Sixteen-Kilodalton Problems in Miniature: Side-Chain Changes in a Nanobody Against an Archaeal rRNA MethyltransferaseThat title is wrong, so please discard it. The document starts below.

Side-Chain Changes in a Nanobody Against an Archaeal rRNA Methyltransferase

The target is the probable ribosomal RNA small subunit methyltransferase A from Archaea, shown here as a sequence that may be one domain of the protein.

Target sequence: MLRDELLAIFERYDIHPRKRMSQSFLVDERVIEKEVDYAEVDGKEVLEIGPGVGFLTRALAERAGKVVAVEKDGRLARLLQDSMPESVEVIEADFLKYNVKKAEVIVSNVPYSISSPLLFKIAEMDFERAVLCFQEEFARRMVAKSGSSEYSRLSVMSQLSFEPRILQKVSRGCFFPVPRVDSALVLLKPKGKKVDELSGRLINFIFQHRNRTVRSALVSSSRNLGIEKRELMQLAEQLPFRERRVISLTLEEIMELVGKKELRGKL

Starting nanobody, numbered sequentially along the chain shown: QVQLVESGGGLVRTGGSLRLSCAASGSILSRNLVKWYRQAPGLQREWIATIFTRGLTIYASSVEGRFTGSRENEETVYLYLNNLEPEDTAVYYCEVRDRRTKEDYWGQGTQVTVSS

Computed backbone of the complex, before any changes:
């Protein structure tokens, strides 16, 4: 049913989604209703990022007090202005450049090309709850635990900022055009604690070598740090976990490591 | 209680026209989008049109250019069926999902029969 409506909208607005560009639209009514349920929007102000043709937007508006829908594509923004109820405010803008600091609830079927920058932008916002749809692999990396092959910079940074939780898998068959991979709905709740810029940079550098020991990863980051390898070798002898593989470190251990004055003082 | 009532069906020759109406008391039609469906014997129900609250109407490719949806007033929506063909023979339904109550309402349907 929603697929046929989507195709009619594409024809009317001369929209040509391409698989190569990952322009896929959620067309499964049950998944849409579950996403609204997970977001707990009753009476709330909802920020929707990338509403597309507005199937999720309309479902949100059935329960939310207000929906602010940010859409980059001018044709889609026009469609939304013409088709959405008064409780939906449509803003034609690139969300990554849009100045917003607060929302009660955030909901997005995330354009996969902007998953990381979108996630890091909302980490700087003040909000209560977010339900976001990501590619399944991206979602698994967000929740990965230390020691697993999926444990990455994304795992550490998302878990320092939020409590990410995979709510359910979403089959690729729920989208049109059918994407290459499955998706997942992810719940985010902020921890109220912000990762400072220097810690974020240090985490980025050592996780480029996540299968190496802390000592080796630090020395391998010589160019990024602007410190000679010999000096980094000497510095590493003063650091905790120097013989541990980076991928084995818990969030607490990582924050202890990157918080050391001996390391931060050199930068 | 909300009840949707379709009317305007009947027997018509190929190339003929009909006007279907969907009526409901109160504001349920004016507050919500209205969808039209049809179901031919032995076939699955087919979406054919959506009439948005602000007048935008979108149509399935099978009926675009021949069918026109419009809002008459707060309590009545029309679907004009033009250049009818035997393949248009079906029971036609209107449907509304009430945003306030989350209930789906369907009419009883109105039969359209197109003879050659």
């Amino acid at each position: 049913m929603l697929r046929d409506e989507l195709l009619a909208i594409f024809e009317r607005y001369d929209i040509h989604p391409r698989k190569r560009m990952s322009q896929s639209f959620l067309v499964d009514e049950r998944v849409i209703e579950k996403e609204v349920d997970y977001a707990e929007v009753d009476g709330k102000e909802v920020l929707e990022i990338g509403p597309g043709v507005g199937f999720l937007t309309r479902a949100l508006a059935e329960r939310a007090g207000k929906v602010v829908a940010v859409e980059k594509d001018g044709r889609l923004a026009r469609l939304l202005q013409d088709s959405m109820p008064e409780s939906v405010e449509v803003i034609e803008a690139d969300f990554l450049k849009y100045n917003v600091k607060k929302a009660e609830v955030i909901v997005s079927n995330v354009p996969y090309s902007i998953s990381s920058p979108l996630l890091f932008k909302i980490a700087e916002m003040d909000f209560e709850r977010a339900v976001l749809c990501f590619q399944e692999e991206f979602a698994r990396r967000m929740v990965a635990k230390s020691g697993s092959s999926e444990y990455s910079r994304l795992s550490v940074m998302s878990q320092l900022s939020f409590e990410p939780r995979i709510l359910q898998k979403v089959s690729r068959g729920c989208f049109f055009p059918v994407p290459r991979v499955d998706s997942a709905l992810v719940l985010l709740k902020p921890k109220g604690k912000k990762v400072d810029e220097l810690s974020g940079r240090l985490i980025n550098f050592i996780f480029q070598h996540r299968n190496r020991t802390v000592r080796s990863a630090l020395v391998s980051s010589s160019r990024n740090l602007g410190i000679e390898k010999r000096e980094l070798m000497q510095l590493a002898e003063q650091l905790p976990f120097r013989e541990r593989r980076v991928i084995s470190l818990t969030l607490e251990e990582i924050m202890e490591l990157v918080g050391k004055k001996e390391l931060r003082g050199k930068l | 209680q909300v009840q949707l009532v379709e009317s305007g069906g009947g027997l018509v020759r190929t190339g003929g026209s009909l006007r279907l109406s969907c009526a409901a008391s109160g504001s349920i039609l004016s507050r919500n989008l209205v969808k039209w469906y049809r179901q031919a014997p032995g076939l699955q129900r087919e979406w054919i049109a959506t009439i948005f609250t602000r007048g935008l109407t979108i149509y399935a490719s099978s009926v675009e250019g021949r069918f026109t949806g419009s809002r008459e007033n707060e309590e009545t929506v029309y679907l004009y069926l033009n250049n009818l063909e035997p393949e248009d023979t079906a029971v036609y339904y209107c449907e509304v999902r009430d945003r306030r109550t989350k209930e789906d309402y369907w009419g009883q349907g109105t039969q359209v029969t197109v003879s050659s």

Every structure and every binding effect described here is computed by a model, and none has been measured in a laboratory.

The first mutant carries I58N, in CDR2 of the nanobody. Predicted binding is far weaker, and the working design keeps Ile58. In the starting design, Ile58 rests against Ile9, a helical residue of the target, so two oily side chains meet. With Asn58 the model no longer settles on a placement of the nanobody that can be trusted, and no contact can be assigned to the new residue. A likely reason is that a polar amide is a poor partner for the greasy surface of Ile9.

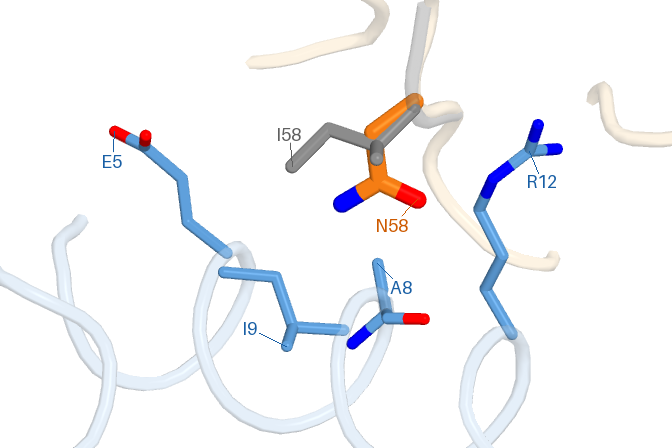
I58N, with the Asn58 variant laid onto the earlier design's pose, beside target residues Glu5, Ala8, Ile9 and Arg12; the old side chain is gray, the new one orange and the target's residues blue. The close-ups each come from a single predicted structure, whose polar contacts are dashed; the description keeps to bonds found in a majority of the models.

The next mutant carries R97Y, in CDR3. Predicted binding is improved, and Tyr97 enters the working design. Arg97 had packed against the target's Glu62 and formed a salt bridge with it, whereas Tyr97 makes only light contact with Glu33 and Glu62. The direct contacts at position 97 therefore shrink, and the gains appear elsewhere: the nanobody's Arg99 now forms a salt bridge with Glu33, Arg54 packs against Pro85, and Leu56 reaches Ser83. Some contacts are given up as well, those of Arg99 with Pro85 and of Lys102 with Glu62. The improvement may come from this rearrangement, but the contacts cannot prove it.

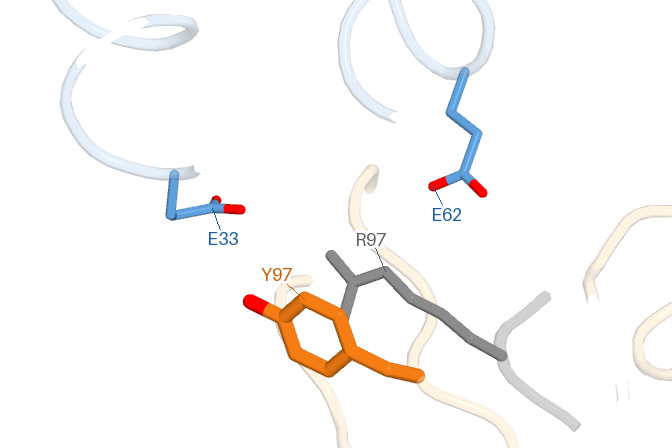
R97Y, showing the side chains at position 97 with target residues Glu33 and Glu62.

T53I is the mutation in the following mutant, again in CDR2. Predicted binding is about unchanged, and Thr53 stays in the working design. Thr53 lies at the edge of the interface, brushing the target's Arg58, Ser83 and Pro85. Ile53 packs more firmly on Pro85, an apolar pairing that looks favorable on its own. In the same model, however, the nanobody's Lys35 comes close to the target's Arg58, and its Asp98 comes close to Glu62, both pairs of like charge. These opposing changes may cancel out.

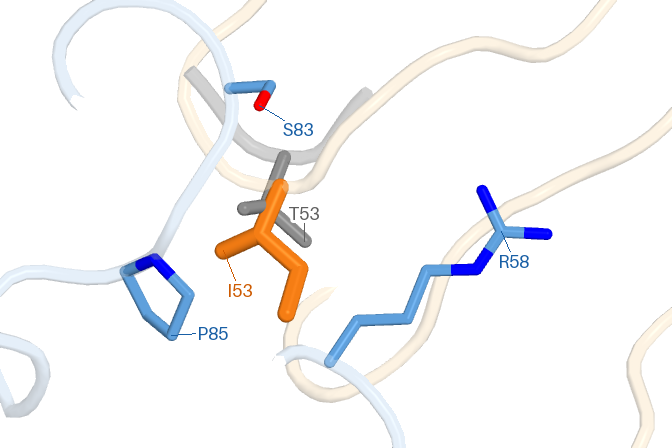
T53I, showing the side chains at position 53 with target residues Arg58, Ser83 and Pro85.

The mutant with L33A changes CDR1. Its predicted binding is far weaker, so Leu33 is retained. Leu33 packs on the target's Arg58, and Ala33 only grazes it. Two other contacts disappear too: Arg54 no longer packs on Pro85, and Arg100 no longer hydrogen-bonds to the backbone of Glu62. Asp98 also moves close to the like-charged Glu62. The simplest inference is that alanine is too small to cover Arg58, and that the neighboring loops lose their footing with it.

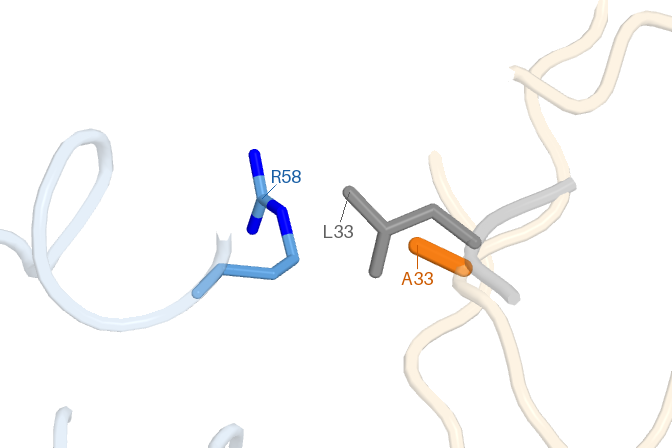
L33A, showing the side chains at position 33 with target residue Arg58.

The mutation L56F, in CDR2, comes next. Predicted binding is stronger, and the working design now carries Phe56 alongside Tyr97. Leu56 touches the target's Arg12 and Ser83. Phe56 keeps both and adds Tyr13, Leu79 and Asp82, so a single side chain now spans five target residues. The backbone of the nanobody's Thr57 also gains a hydrogen bond to Arg12. The larger aromatic ring probably helps by covering more of this surface.

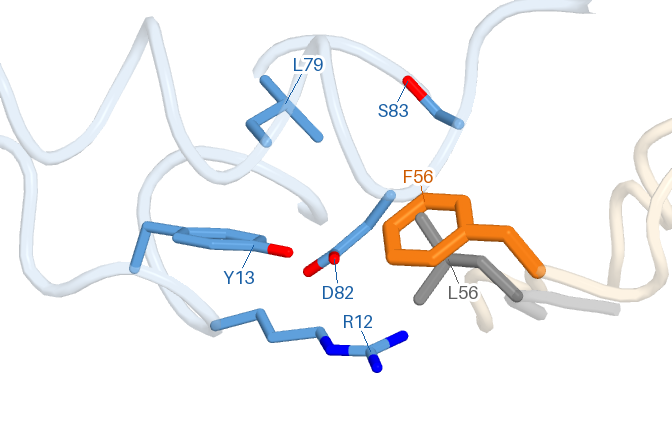
L56F, showing the side chains at position 56 with target residues Arg12, Tyr13, Leu79, Asp82 and Ser83.

A further CDR2 mutant carries T50R. Predicted binding is far weaker, and Thr50 remains. Thr50 hydrogen-bonds to the target's Glu5. An arginine might seem attractive opposite a glutamate, since their charges are opposite, yet the model finds no dependable placement for this mutant and no salt bridge can be claimed. The site may simply lack room for so long a side chain.

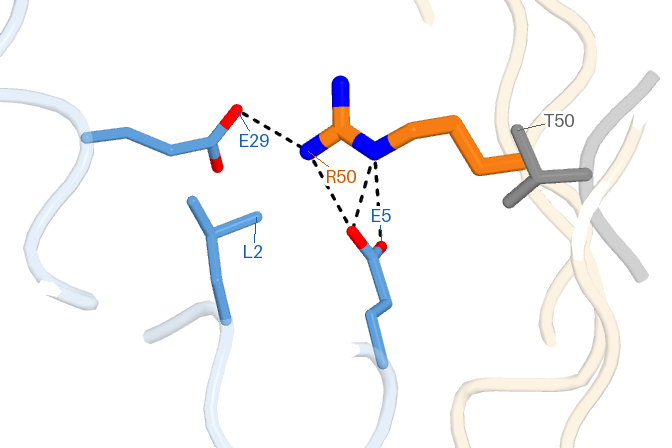
T50R, showing the side chains at position 50 with target residues Leu2, Glu5 and Glu29.

Position 58 is then revisited with I58K. Predicted binding is again far weaker, and Ile58 stays. In the working design Ile58 packs on the target's Glu5 and Ile9. Lysine brings a positive charge that could in principle suit Glu5, but the modelled complex once more loses any reliable arrangement. Asparagine and lysine differ in length and charge, and what they share is polarity, which suggests that this spot calls for an apolar side chain.

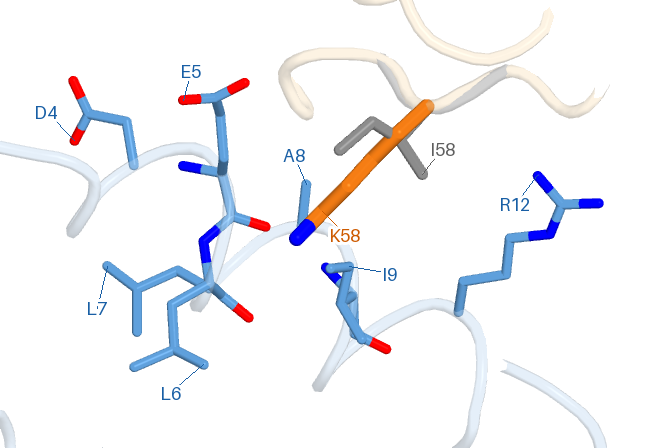
I58K, with the Lys58 variant laid onto the earlier design's pose, beside target residues Asp4, Glu5, Leu6, Leu7, Ala8, Ile9 and Arg12.

N32F, in CDR1, is the mutation in the next mutant. Predicted binding is improved, and Phe32 joins Tyr97 and Phe56 in the working design. The contacts do not explain this result. Asn32 had only light contact with the target's Arg58 and Glu62, Phe32 has no lasting contact with the target at all, and a hydrogen bond from Thr53 to Arg58 is lost. Any benefit must arise in a way that the contacts do not show.

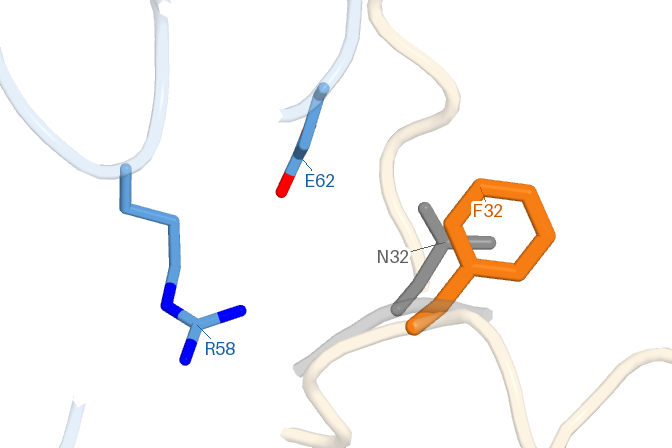
N32F, showing the side chains at position 32 with target residues Arg58 and Glu62.

With T57V, in CDR2, predicted binding is essentially unchanged, and Thr57 is kept. The contact at this position is a hydrogen bond from the nanobody's backbone to the target's Arg12, and it is present with either residue. Because the side chain does not make that bond, replacing threonine with the similarly sized valine would be expected to matter little.

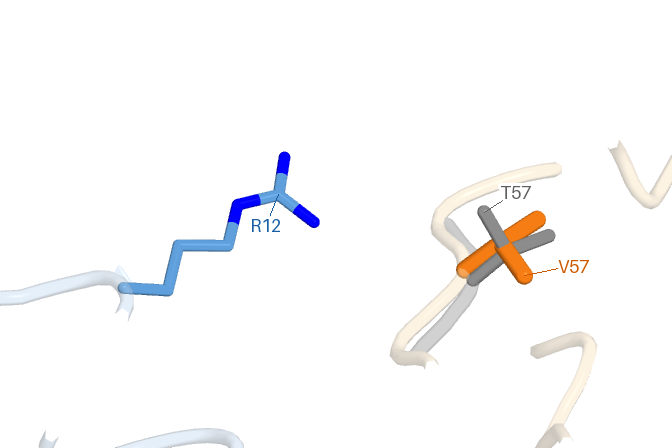
T57V, showing the side chains at position 57 with target residue Arg12.

The mutant with F56L puts leucine back at position 56, now in a design that also contains Phe32. Predicted binding is weaker, and Phe56 stays. Leu56 still lies near the target's Arg12, Tyr13, Leu79, Asp82 and Ser83, but its contact with all five is slight, and the backbone hydrogen bond from Thr57 to Arg12 vanishes. Leucine's smaller side chain probably fills this site less well. The exchange has now been modelled in both directions, and phenylalanine is favored each time.

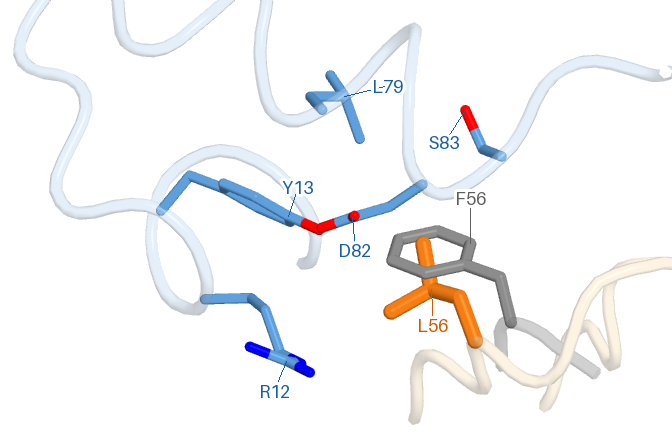
F56L, showing the side chains at position 56 with target residues Arg12, Tyr13, Leu79, Asp82 and Ser83.

F52Y, also in CDR2, adds a hydroxyl group to an aromatic ring. Predicted binding is stronger, and Tyr52 enters the working design. Phe52 packs on the target's Arg58 and Ser83, while Tyr52 keeps only Ser83. Meanwhile the nanobody's Ile58 gains contacts with Ala8 and Arg12. No new hydrogen bond from Tyr52 appears, so the gain cannot be credited to one. The better packing of Ile58 may contribute.

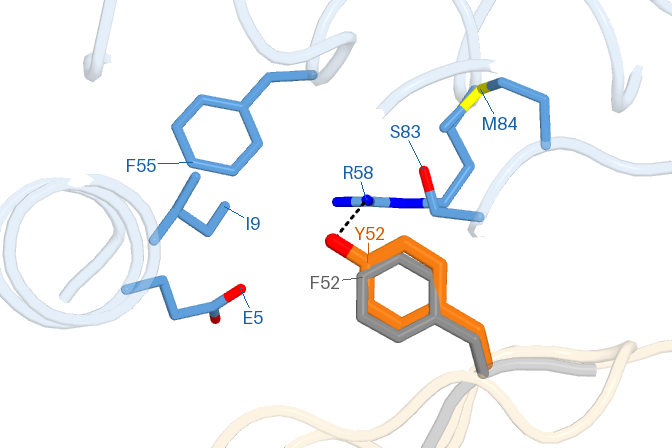
F52Y, showing the side chains at position 52 with target residues Glu5, Ile9, Phe55, Arg58, Ser83 and Met84.

The same position is tested again with Y52S. Predicted binding is far weaker, and Tyr52 remains. Tyr52 packs on the target's Ser83, but with Ser52 the model offers no trustworthy placement of the nanobody. Serine keeps a hydroxyl group and loses the ring, so the ring's bulk is probably what this position cannot do without.

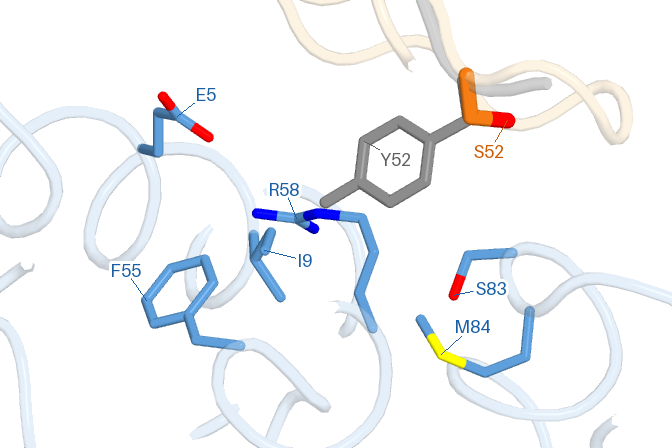
Y52S, with the Ser52 variant laid onto the earlier design's pose, beside target residues Glu5, Ile9, Phe55, Arg58, Ser83 and Met84.

In the R54F mutant, a charged CDR2 side chain gives way to an aromatic one. Predicted binding is reduced, and Arg54 is retained. The side chain of Arg54 hydrogen-bonds to the target's backbone at Gln81 and Met84 and also packs on Pro85. Phe54 preserves the Pro85 contact but cannot form the hydrogen bonds. New contacts with Glu62 appear elsewhere, through the packing of Phe32 and a hydrogen bond from Arg100 to its backbone, yet they do not make up the difference. The lost hydrogen bonds are the likeliest cause.

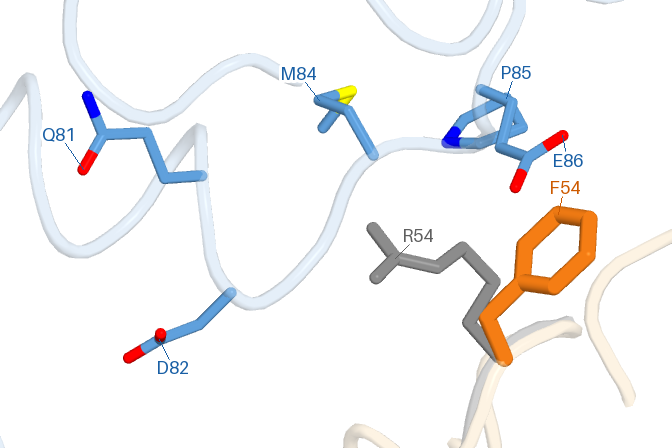
R54F, showing the side chains at position 54 with target residues Gln81, Asp82, Met84, Pro85 and Glu86.

Y97H returns to CDR3. Predicted binding is about the same, and Tyr97 stays. In the current working design Tyr97 both packs on the target's Glu33 and hydrogen-bonds to it, and His97 keeps the hydrogen bond without the packing. Around it, Thr53 gains packing on Arg58 and Arg100 gains a hydrogen bond to the backbone of Glu62, while Arg54 loses its bond to the backbone of Gln81. The retained hydrogen bond may be why histidine is tolerated.

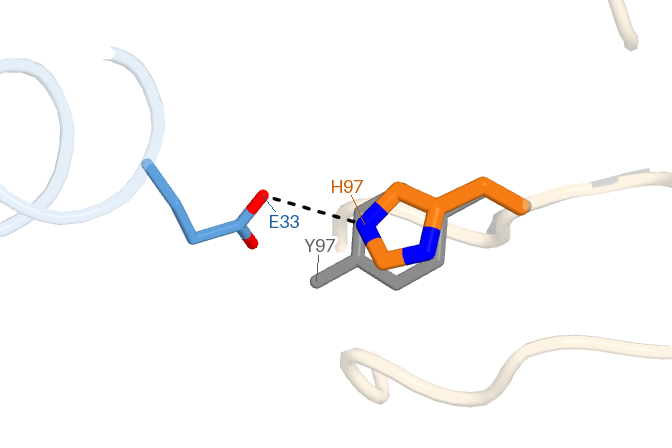
Y97H, showing the side chains at position 97 with target residue Glu33.

T50I replaces the CDR2 threonine with an apolar residue. Predicted binding is weaker, and Thr50 is kept. Ile50 packs on the target's Glu5 but gives up the hydrogen bond that Thr50 makes to it, and the salt bridge between the nanobody's Lys35 and Glu5 is lost as well. Tyr52 gains contact with Met84. An oily side chain is a poor match for a charged glutamate, which plausibly accounts for the drop.

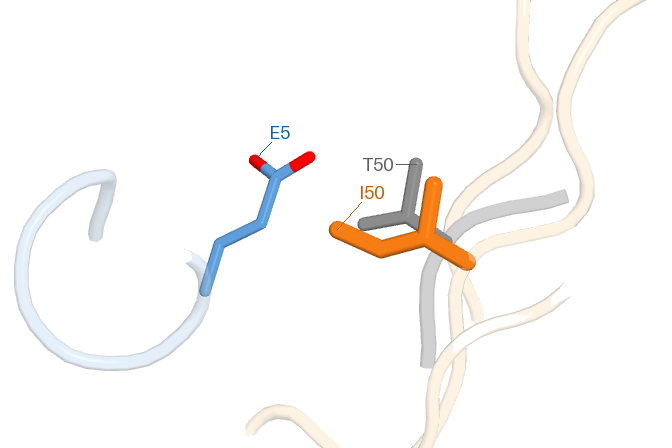
T50I, showing the side chains at position 50 with target residue Glu5.

L33Y enlarges the CDR1 side chain that packs on the target's Arg58. Predicted binding is roughly unchanged, and Leu33 stays. Tyr33 maintains the Arg58 contact. The salt bridge from Lys35 to Glu5 disappears, but Tyr52 reaches Met84, and Glu62 receives two hydrogen bonds, one from the backbone of Arg99 and one from the side chain of Arg100 to the target's backbone. These gains may offset the loss.

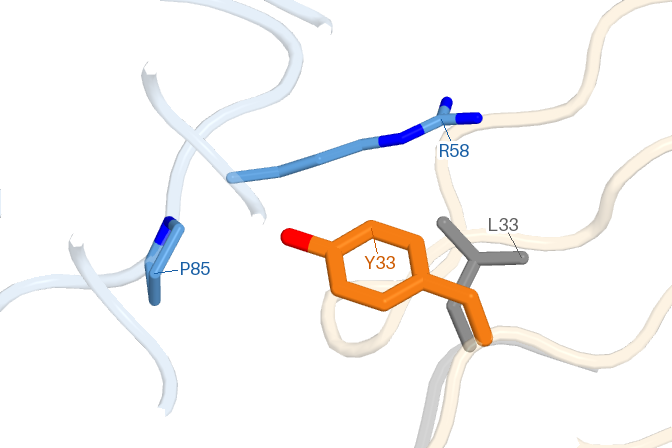
L33Y, showing the side chains at position 33 with target residues Arg58 and Pro85.

The overall best is therefore the working design that carries R97Y, L56F, N32F and F52Y, and its predicted binding is far stronger than that of the starting nanobody.

Final design: QVQLVESGGGLVRTGGSLRLSCAASGSILSRFLVKWYRQAPGLQREWIATIYTRGFTIYASSVEGRFTGSRENEETVYLYLNNLEPEDTAVYYCEVYDRRTKEDYWGQGTQVTVSS

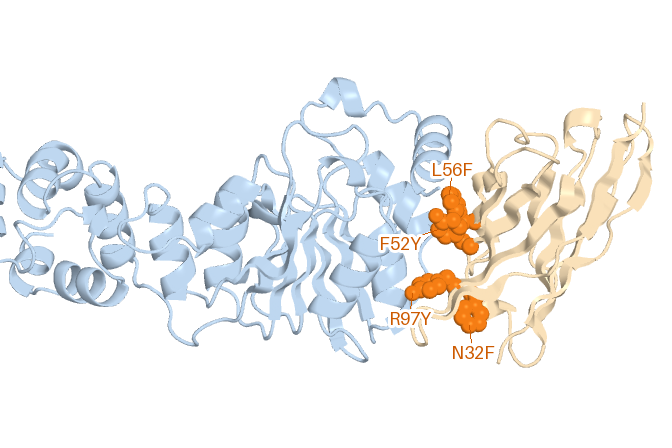
The whole final complex, with the target in pale blue, the nanobody in pale orange and the side chains that differ from the start as orange spheres.

Taken together, the predictions favor a nanobody that anchors CDR2 on the target's helical residues and the loop beside them. Position 58 should be apolar, since Ile58 packs on Ala8, Ile9 and Arg12 and both polar replacements are far weaker in the model. Position 56 favors phenylalanine over leucine, because the ring covers Arg12, Tyr13, Leu79, Asp82 and Ser83. Position 52 needs an aromatic ring, with tyrosine predicted to be better than phenylalanine for reasons the contacts only partly show. Position 50 suits threonine, which is small and can hydrogen-bond to Glu5; arginine and isoleucine both weaken predicted binding. Position 54 favors arginine, which reaches the target's backbone at Gln81 and Met84.

In CDR1, position 33 needs enough bulk to cover Arg58: leucine and tyrosine serve about equally, and alanine does not. Phe32 is favored too, but its lack of lasting contact leaves the reason open. In CDR3, tyrosine at position 97 is predicted to be better than arginine, and histidine about matches tyrosine, with a hydrogen bond to Glu33 common to both. Lys35, Arg99 and Lys102 form salt bridges with acidic target residues in the final model, which makes chemical sense, but none of the three has been varied, so their importance is untested. Positions 53 and 57 tolerate the single changes tried and seem to offer little to gain. What the predictions advise against is polarity at position 58, a small side chain at 33 or 52, and a long or oily one at 50.